# Editing an antibody Fv against an OsmC-like protein

The target, an OsmC-like protein from Acidobacteriota: MTAIIVISLRVTAPGPADARVSVGRRQFSIGRPVEFDDASPHVAALEYALGAVGGEVVNGLREFARRRRLPIEAVEALVTGELQDGLAYLEVIGETGRPRIRRIAIKVFVASVDDRTTRVLFDEMIERLPLVSTLREALDLDIELVLTS

The starting Fv: VH: DVQLQESGPSLVKPSQTLSLTCSVTGDSVSSGAWSWIRKFPGNRLEYMGYVARNGSPEYNPSLKSRISITRDTSKNQYYLDLNSVTTEDTATYYCANRYAEYWGQGTLVTVSA VL: DIVLTQSPATLSVTPGNSVSLSCRASQSIEIVLHWYQQKSHESPRLLIKYASIRASGIPSRFSGSGSGTDFTLSINSVETEDFGMYFCQQDLIFPFTFGGGTKLEIK

In silico complex, binder last:
């Protein structure tokens, strides 16, 4: 018997400028497609997608290290995404194409006391993360471990 | 531990295709991303592109219509093909991992009639 | 494309003195800036990654600093083996780009 975990959430449009996501009692808002700037009150859908995969990696490493009692002093990540045909997505007149994220880069900075063990653990973790596994099939997902000890 | 070695012709005629091979030892080609970088006379370096871990290539837009980067995991090699070369493609060609931590020794390719 | 501007183009120094090499990016690259050394007839050698992290085997006289658009490579007490070309490189946004280089030569 194969167990499938189903994850469900609701998305509503409470106003003209945003979508609201409800996950049980928790909520967050998604801003309009053209809100790629710091002045926007809402995070855009593509930004949430980048944050989700970056967060999976950061939290995954911390959890895998905790379970194996590997001392890790600090973890952070820099996440970038490359959107092709972004002007067509933003509906700039005369622009055509098929908008998609073609590449996501995740640079993971880890303060570690045992670099070799940390690298082995990281490689094991990466193979078990569900969002990483999914996106690797769809786009160029480039994940680099940078040890800062 | 990881070693990279370029091979291929040192002289190519204009309008032909420059074809180079990089042999990788100490790591599997399928487990990483691998790049081609060239240095022109006058010390200008250009990152030409790479083949990603999933086999997808990424090409510098300046070369997009002329460049192909491929790999053969059974031989543990990856390749550069640059078509329609001109004398302006004369350079030292390096293979390197995507992060440019490990470099081959480089091979000078001269494009001349 | 992100342009990396290195200065000075040539730096003449007497061994034992200290020097600083500059790399300036045309837009912010955060800390994603790497430094390479290339001596005559050799392949480039990674010195500093992510602005300030020395690569394995690099002597402590090499150090890097900066973030955003302004970056510096410092060499304390230059040795005769340090002469050659120095390049900065960014790999935050493709196409990845190199600076034009600084030649470090004996005075």

The site lies mostly on strands, which carry charged residues (Arg102, Arg103, Lys107, Asp140, Asp142, Glu144) and uncharged ones (Leu78, Thr80, Phe109, Val146, Thr148). It extends to helix residues Arg136 through Ala138 and loop residue Leu139.

Binder residues take the prefix H: (heavy) or L: (light) and are numbered sequentially along each chain; target residues have no prefix. All structures and binding outcomes here are computed, not measured. The starting Fv is the first running best, and only a predicted gain carries edits forward.

## L:Asp91 to Ala, L:Leu92 to Met

Problem: In CDR-L3, L:Asp91 forms a salt bridge with Lys107, and L:Leu92 rests against Thr80. How do Ala and Met fare in their places?

Solution: The predicted loss is large, and the complex cannot be modelled reliably. Lost charge pairing or altered packing could be responsible.

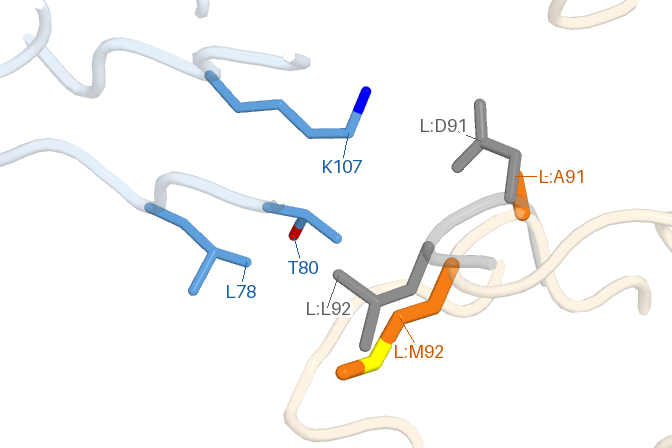
L:Asp91 to Ala and L:Leu92 to Met near Leu78, Thr80 and Lys107, with old side chains gray, new ones orange and target residues blue. The close-ups each come from a single predicted structure, whose polar contacts are dashed; the discussion ignores those that don't recur across predictions.

## H:Arg53 to Ser, L:Val32 to Pro, L:Leu92 to Ser

Problem: H:Arg53 in CDR-H2 lies near the similarly charged Arg136, L:Val32 in CDR-L1 contacts Lys107, and L:Leu92 meets Thr80. What follows from Ser, Pro and Ser, respectively?

Solution: The predicted effect is strongly negative. No dependable pose emerges; proline may distort its loop, or Ser92 on the light chain may sacrifice packing, but no edit is isolated.

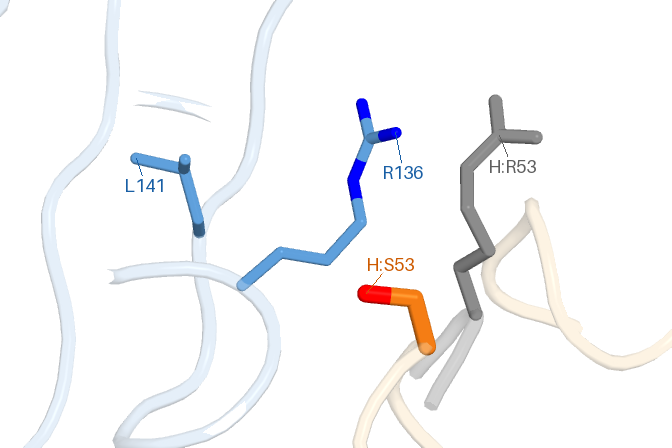
H:Arg53 to Ser near Arg136 and Leu141.

## L:Val32 to Tyr

Problem: L:Val32 sits against Lys107. What does a bulkier tyrosine do?

Solution: The predicted effect is neutral. Tyrosine meets Leu78, while Lys107 loses its salt bridge to L:Asp91 and hydrogen bond to L:Tyr50. New packing may offset those losses.

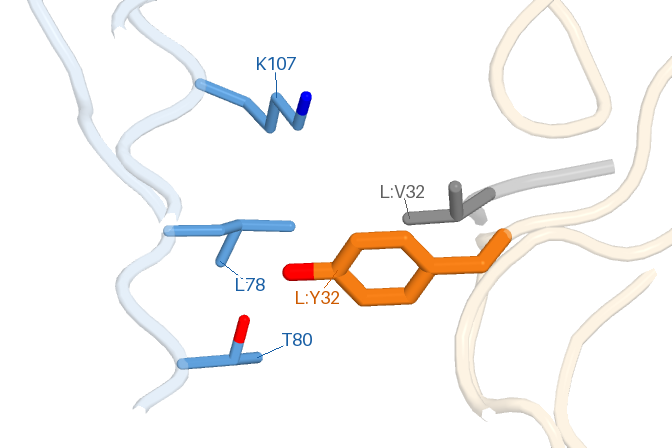
L:Val32 to Tyr beside Leu78, Thr80 and Lys107.

## H:Tyr99 to Ser, L:Tyr50 to Asn

Problem: H:Tyr99 in CDR-H3 hydrogen-bonds to Asp142 and contacts Glu144. L:Tyr50 in CDR-L2 hydrogen-bonds to Lys107 and Glu144 and lies against Phe109 and Val146. What if they become Ser and Asn?

Solution: Predicted binding is about level. H:Ser99 makes no lasting contact, L:Asn50 keeps only Phe109, and H:Tyr50 loses its hydrogen bond to Arg103. The contacts do not explain this tolerance.

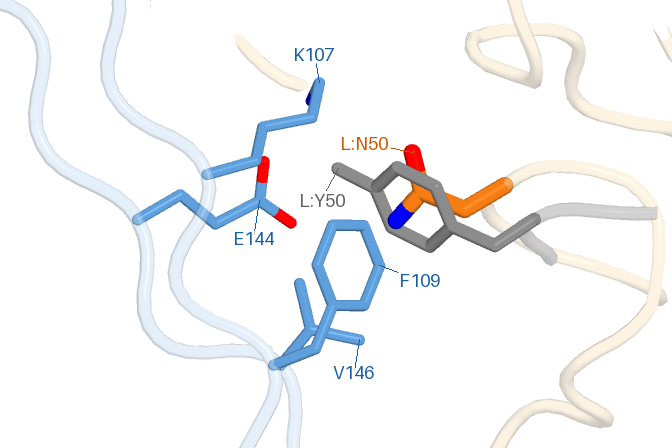
L:Tyr50 to Asn with Lys107, Phe109, Glu144 and Val146.

## H:Ser56 to Phe

Problem: H:Ser56 in CDR-H2 has no consistent target contact. How does phenylalanine compare?

Solution: A predicted gain makes this the running best. The ring grazes Ala138 and Leu139, H:Tyr50 settles against Asp140, and H:Asn54 and H:Tyr99 hydrogen-bond to the backbones of Arg136 and Ile143, respectively. The added bulk may help seat the heavy chain.

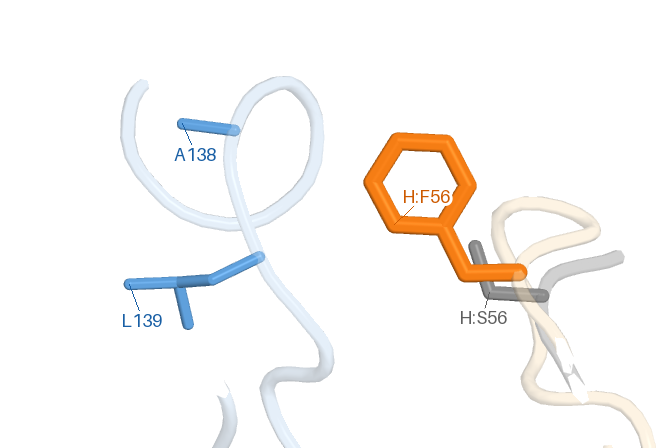
H:Ser56 to Phe near Ala138 and Leu139.

## L:Ile53 to Ala

Problem: L:Ile53 in CDR-L2 brushes Val146, Leu147 and Thr148. What happens with alanine?

Solution: The predicted effect is negative. Alanine holds no contact, suggesting that even light packing on this strand is useful.

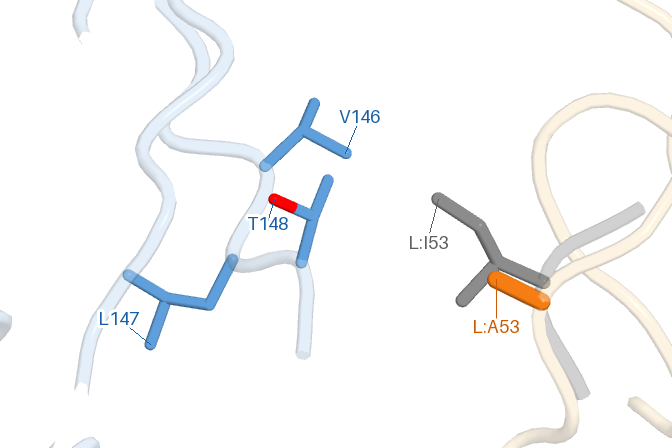
L:Ile53 to Ala beside Val146, Leu147 and Thr148.

## H:Ala52 to Ser, L:Ile53 to Leu

Problem: H:Ala52 in CDR-H2 rests on Asp140, and L:Ile53 skims Val146 through Thr148. How do Ser and Leu compare?

Solution: The candidate brings a predicted gain and becomes the running best. L:Leu53 packs against Thr148, while H:Ser52 only grazes Asp140. H:Phe56 adds Glu137 and Asp140 contacts, and H:Asn54 trades its hydrogen bond to the Leu139 backbone for packing against Arg136. A closer fit may explain the gain, through either edit or both.

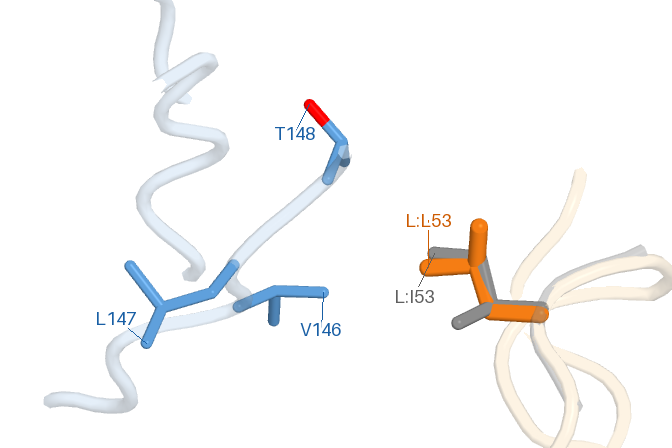
L:Ile53 to Leu beside Val146, Leu147 and Thr148.

## H:Phe56 to Arg, L:Phe96 to Leu

Problem: H:Phe56 covers Glu137 through Asp140, and L:Phe96 in CDR-L3 just reaches Arg103. What do Arg and Leu bring?

Solution: The result is a predicted loss. Arginine keeps only Leu139 and Asp140, L:Leu96 loses contact, and H:Asn54 no longer packs against Arg136. A flat ring probably suits the Leu139 patch better, though the light-chain edit may also matter.

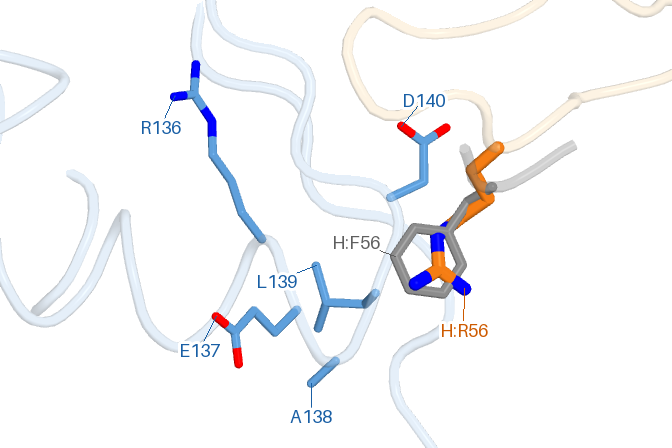
H:Phe56 to Arg alongside Arg136 through Asp140.

## H:Glu58 to Ser

Problem: H:Glu58 in CDR-H2 forms a salt bridge with Arg102 but also touches the negative Asp140. What does serine change?

Solution: The prediction hardly moves. Serine hydrogen-bonds to Asp140, so relief from repulsion may balance the lost bridge.

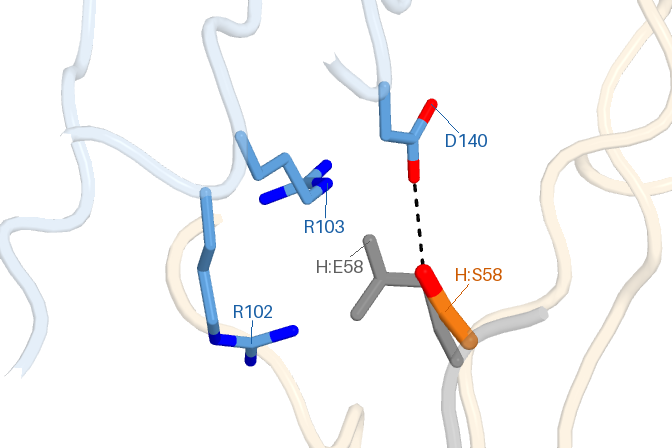
H:Glu58 to Ser near Arg102, Arg103 and Asp140.

## H:Pro57 to Thr, H:Glu58 to Ser, L:Ile31 to Met

Problem: H:Pro57 brushes Arg102, H:Glu58 pairs with it, and L:Ile31 in CDR-L1 contacts Phe109. How do Thr, Ser and Met fare together?

Solution: The predicted effect is positive, and all three edits join the running best. Arg102 hydrogen-bonds to H:Ser58 and the H:Thr57 backbone, while L:Met31 retains Phe109. Removing proline may let the loop adjust to Arg102. Serine alone is neutral, so the gain probably needs at least one of its companions.

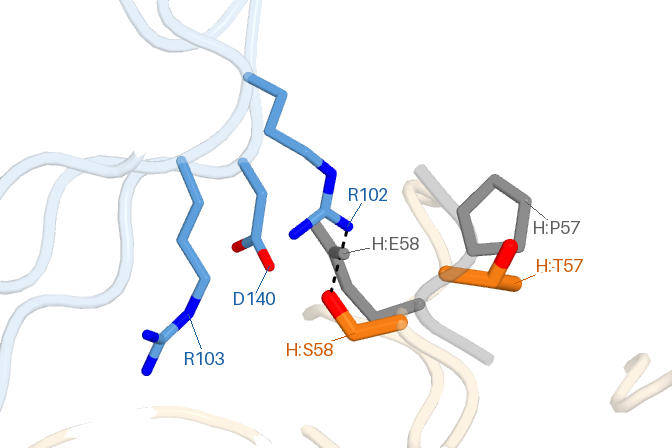
H:Pro57 to Thr and H:Glu58 to Ser near Arg102, Arg103 and Asp140.

## H:Val29 to Ile

Problem: H:Val29 in CDR-H1 makes no lasting target contact. How does isoleucine compare?

Solution: Predicted binding is essentially unchanged, probably because isoleucine also stays off the interface.

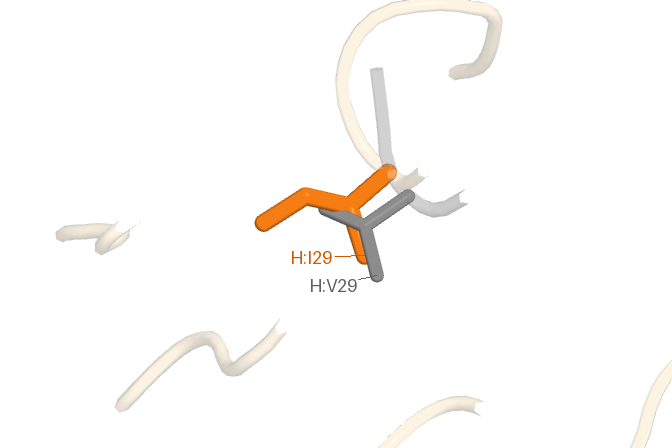
H:Val29 to Ile, with no target residue close enough to draw.

## H:Ala100 to Leu, L:Glu30 to Asp

Problem: H:Ala100 in CDR-H3 lacks consistent target contact, and L:Glu30 in CDR-L1 lies against Leu78. What follows from Leu and Asp?

Solution: The predicted effect is neutral. Leucine finds no partner, and the shorter aspartate only skims Leu78, suggesting that this contact matters little.

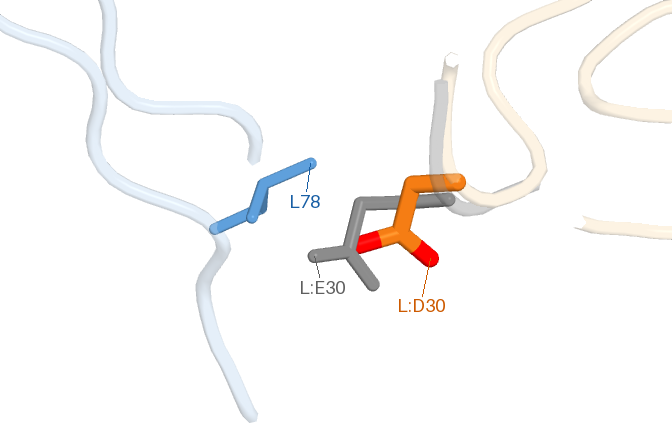
L:Glu30 to Asp beside Leu78.

## H:Ser52 to Lys

Problem: H:Ser52 lightly touches Asp140. What happens with lysine?

Solution: A predicted loss follows, although lysine forms a salt bridge with Asp140 and hydrogen-bonds to the Leu141 backbone, and the CDR-L3 backbone gains bonds to Arg103 and Glu82. H:Phe56 loses Asp140, and H:Ser58 switches from Arg102 to Asp140. The long side chain may disturb its neighbours more than its charge helps.

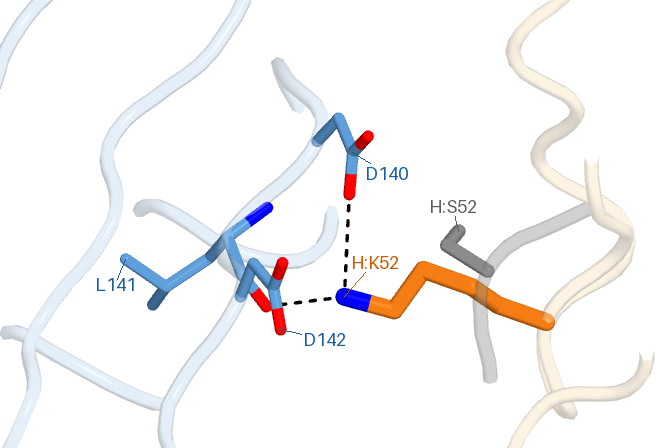
H:Ser52 to Lys near Asp140, Leu141 and Asp142.

## H:Tyr50 to Met, L:Asp91 to Tyr, L:Leu92 to Phe

Problem: H:Tyr50 in CDR-H2 hydrogen-bonds to Arg103 and Asp140, L:Asp91 pairs with Lys107, and L:Leu92 contacts Thr80. How do Met, Tyr and Phe fare?

Solution: This candidate shows a large predicted loss and has no trustworthy pose. Methionine lacks the hydroxyl, tyrosine lacks the charge, and phenylalanine may crowd Thr80; any could contribute.

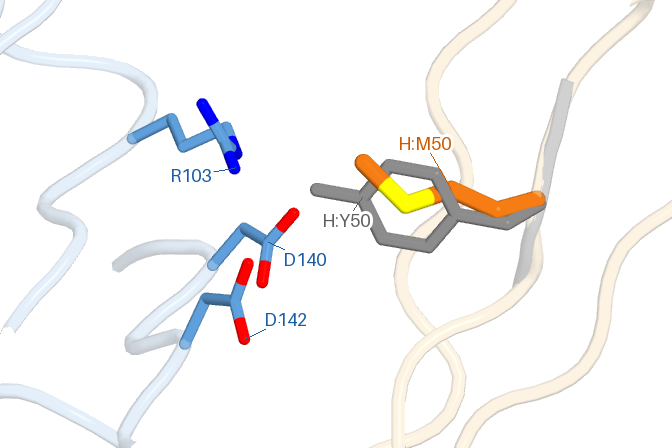
H:Tyr50 to Met, laid onto the earlier design's pose, near Arg103, Asp140 and Asp142.

## L:Glu30 to Asp

Problem: L:Glu30 still rests against Leu78. What does aspartate do alone?

Solution: The prediction stays about the same. Contact with Leu78 thins, so glutamate's extra length appears dispensable.

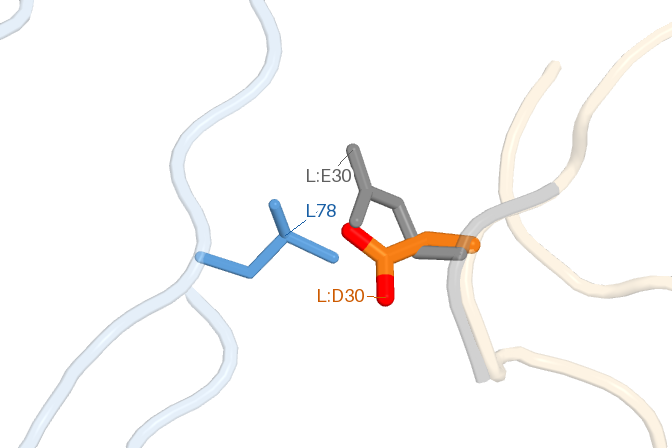
L:Glu30 to Asp next to Leu78.

## The overall best

The final running best: VH: DVQLQESGPSLVKPSQTLSLTCSVTGDSVSSGAWSWIRKFPGNRLEYMGYVSRNGFTSYNPSLKSRISITRDTSKNQYYLDLNSVTTEDTATYYCANRYAEYWGQGTLVTVSA VL: DIVLTQSPATLSVTPGNSVSLSCRASQSIEMVLHWYQQKSHESPRLLIKYASLRASGIPSRFSGSGSGTDFTLSINSVETEDFGMYFCQQDLIFPFTFGGGTKLEIK

It carries H:Ala52 to Ser, H:Ser56 to Phe, H:Pro57 to Thr, H:Glu58 to Ser, L:Ile31 to Met and L:Ile53 to Leu. The predicted gain over the start is large, and confidence in the modelled interface is moderate.

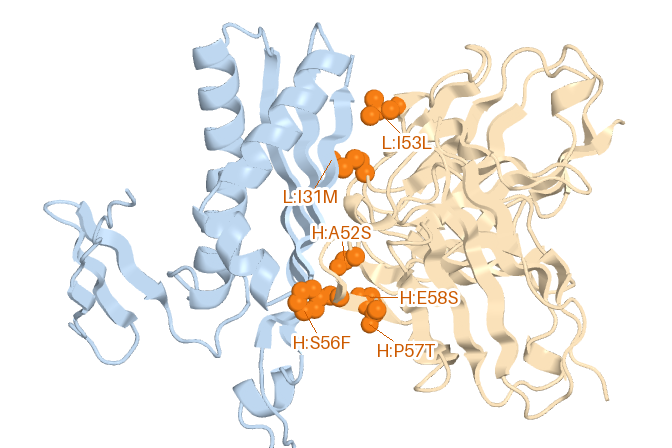
The final complex, with the target pale blue, the binder pale orange and changed side chains as orange spheres.

## What this target wants

The predictions favor an aromatic ring at H:56 over Ala138 through Asp140, a small residue at H:52, and a sizeable aliphatic side chain at L:53 near Thr148. They also favor, as a group, H:Thr57 and H:Ser58 hydrogen-bonding to Arg102 and L:Met31 against Phe109.

They support keeping H:Tyr50 for Arg103 and Asp140, L:Asp91 for Lys107, and L:Leu92 for Thr80. Every large predicted loss includes an L:Leu92 edit, though none of these positions is tested alone. Some edits at H:99, L:30, L:32 and L:50 are tolerated.

The predictions argue against alanine at L:53, lysine at H:52 and, less certainly, arginine at H:56. Near Asp140, fit appears to matter more than added positive charge.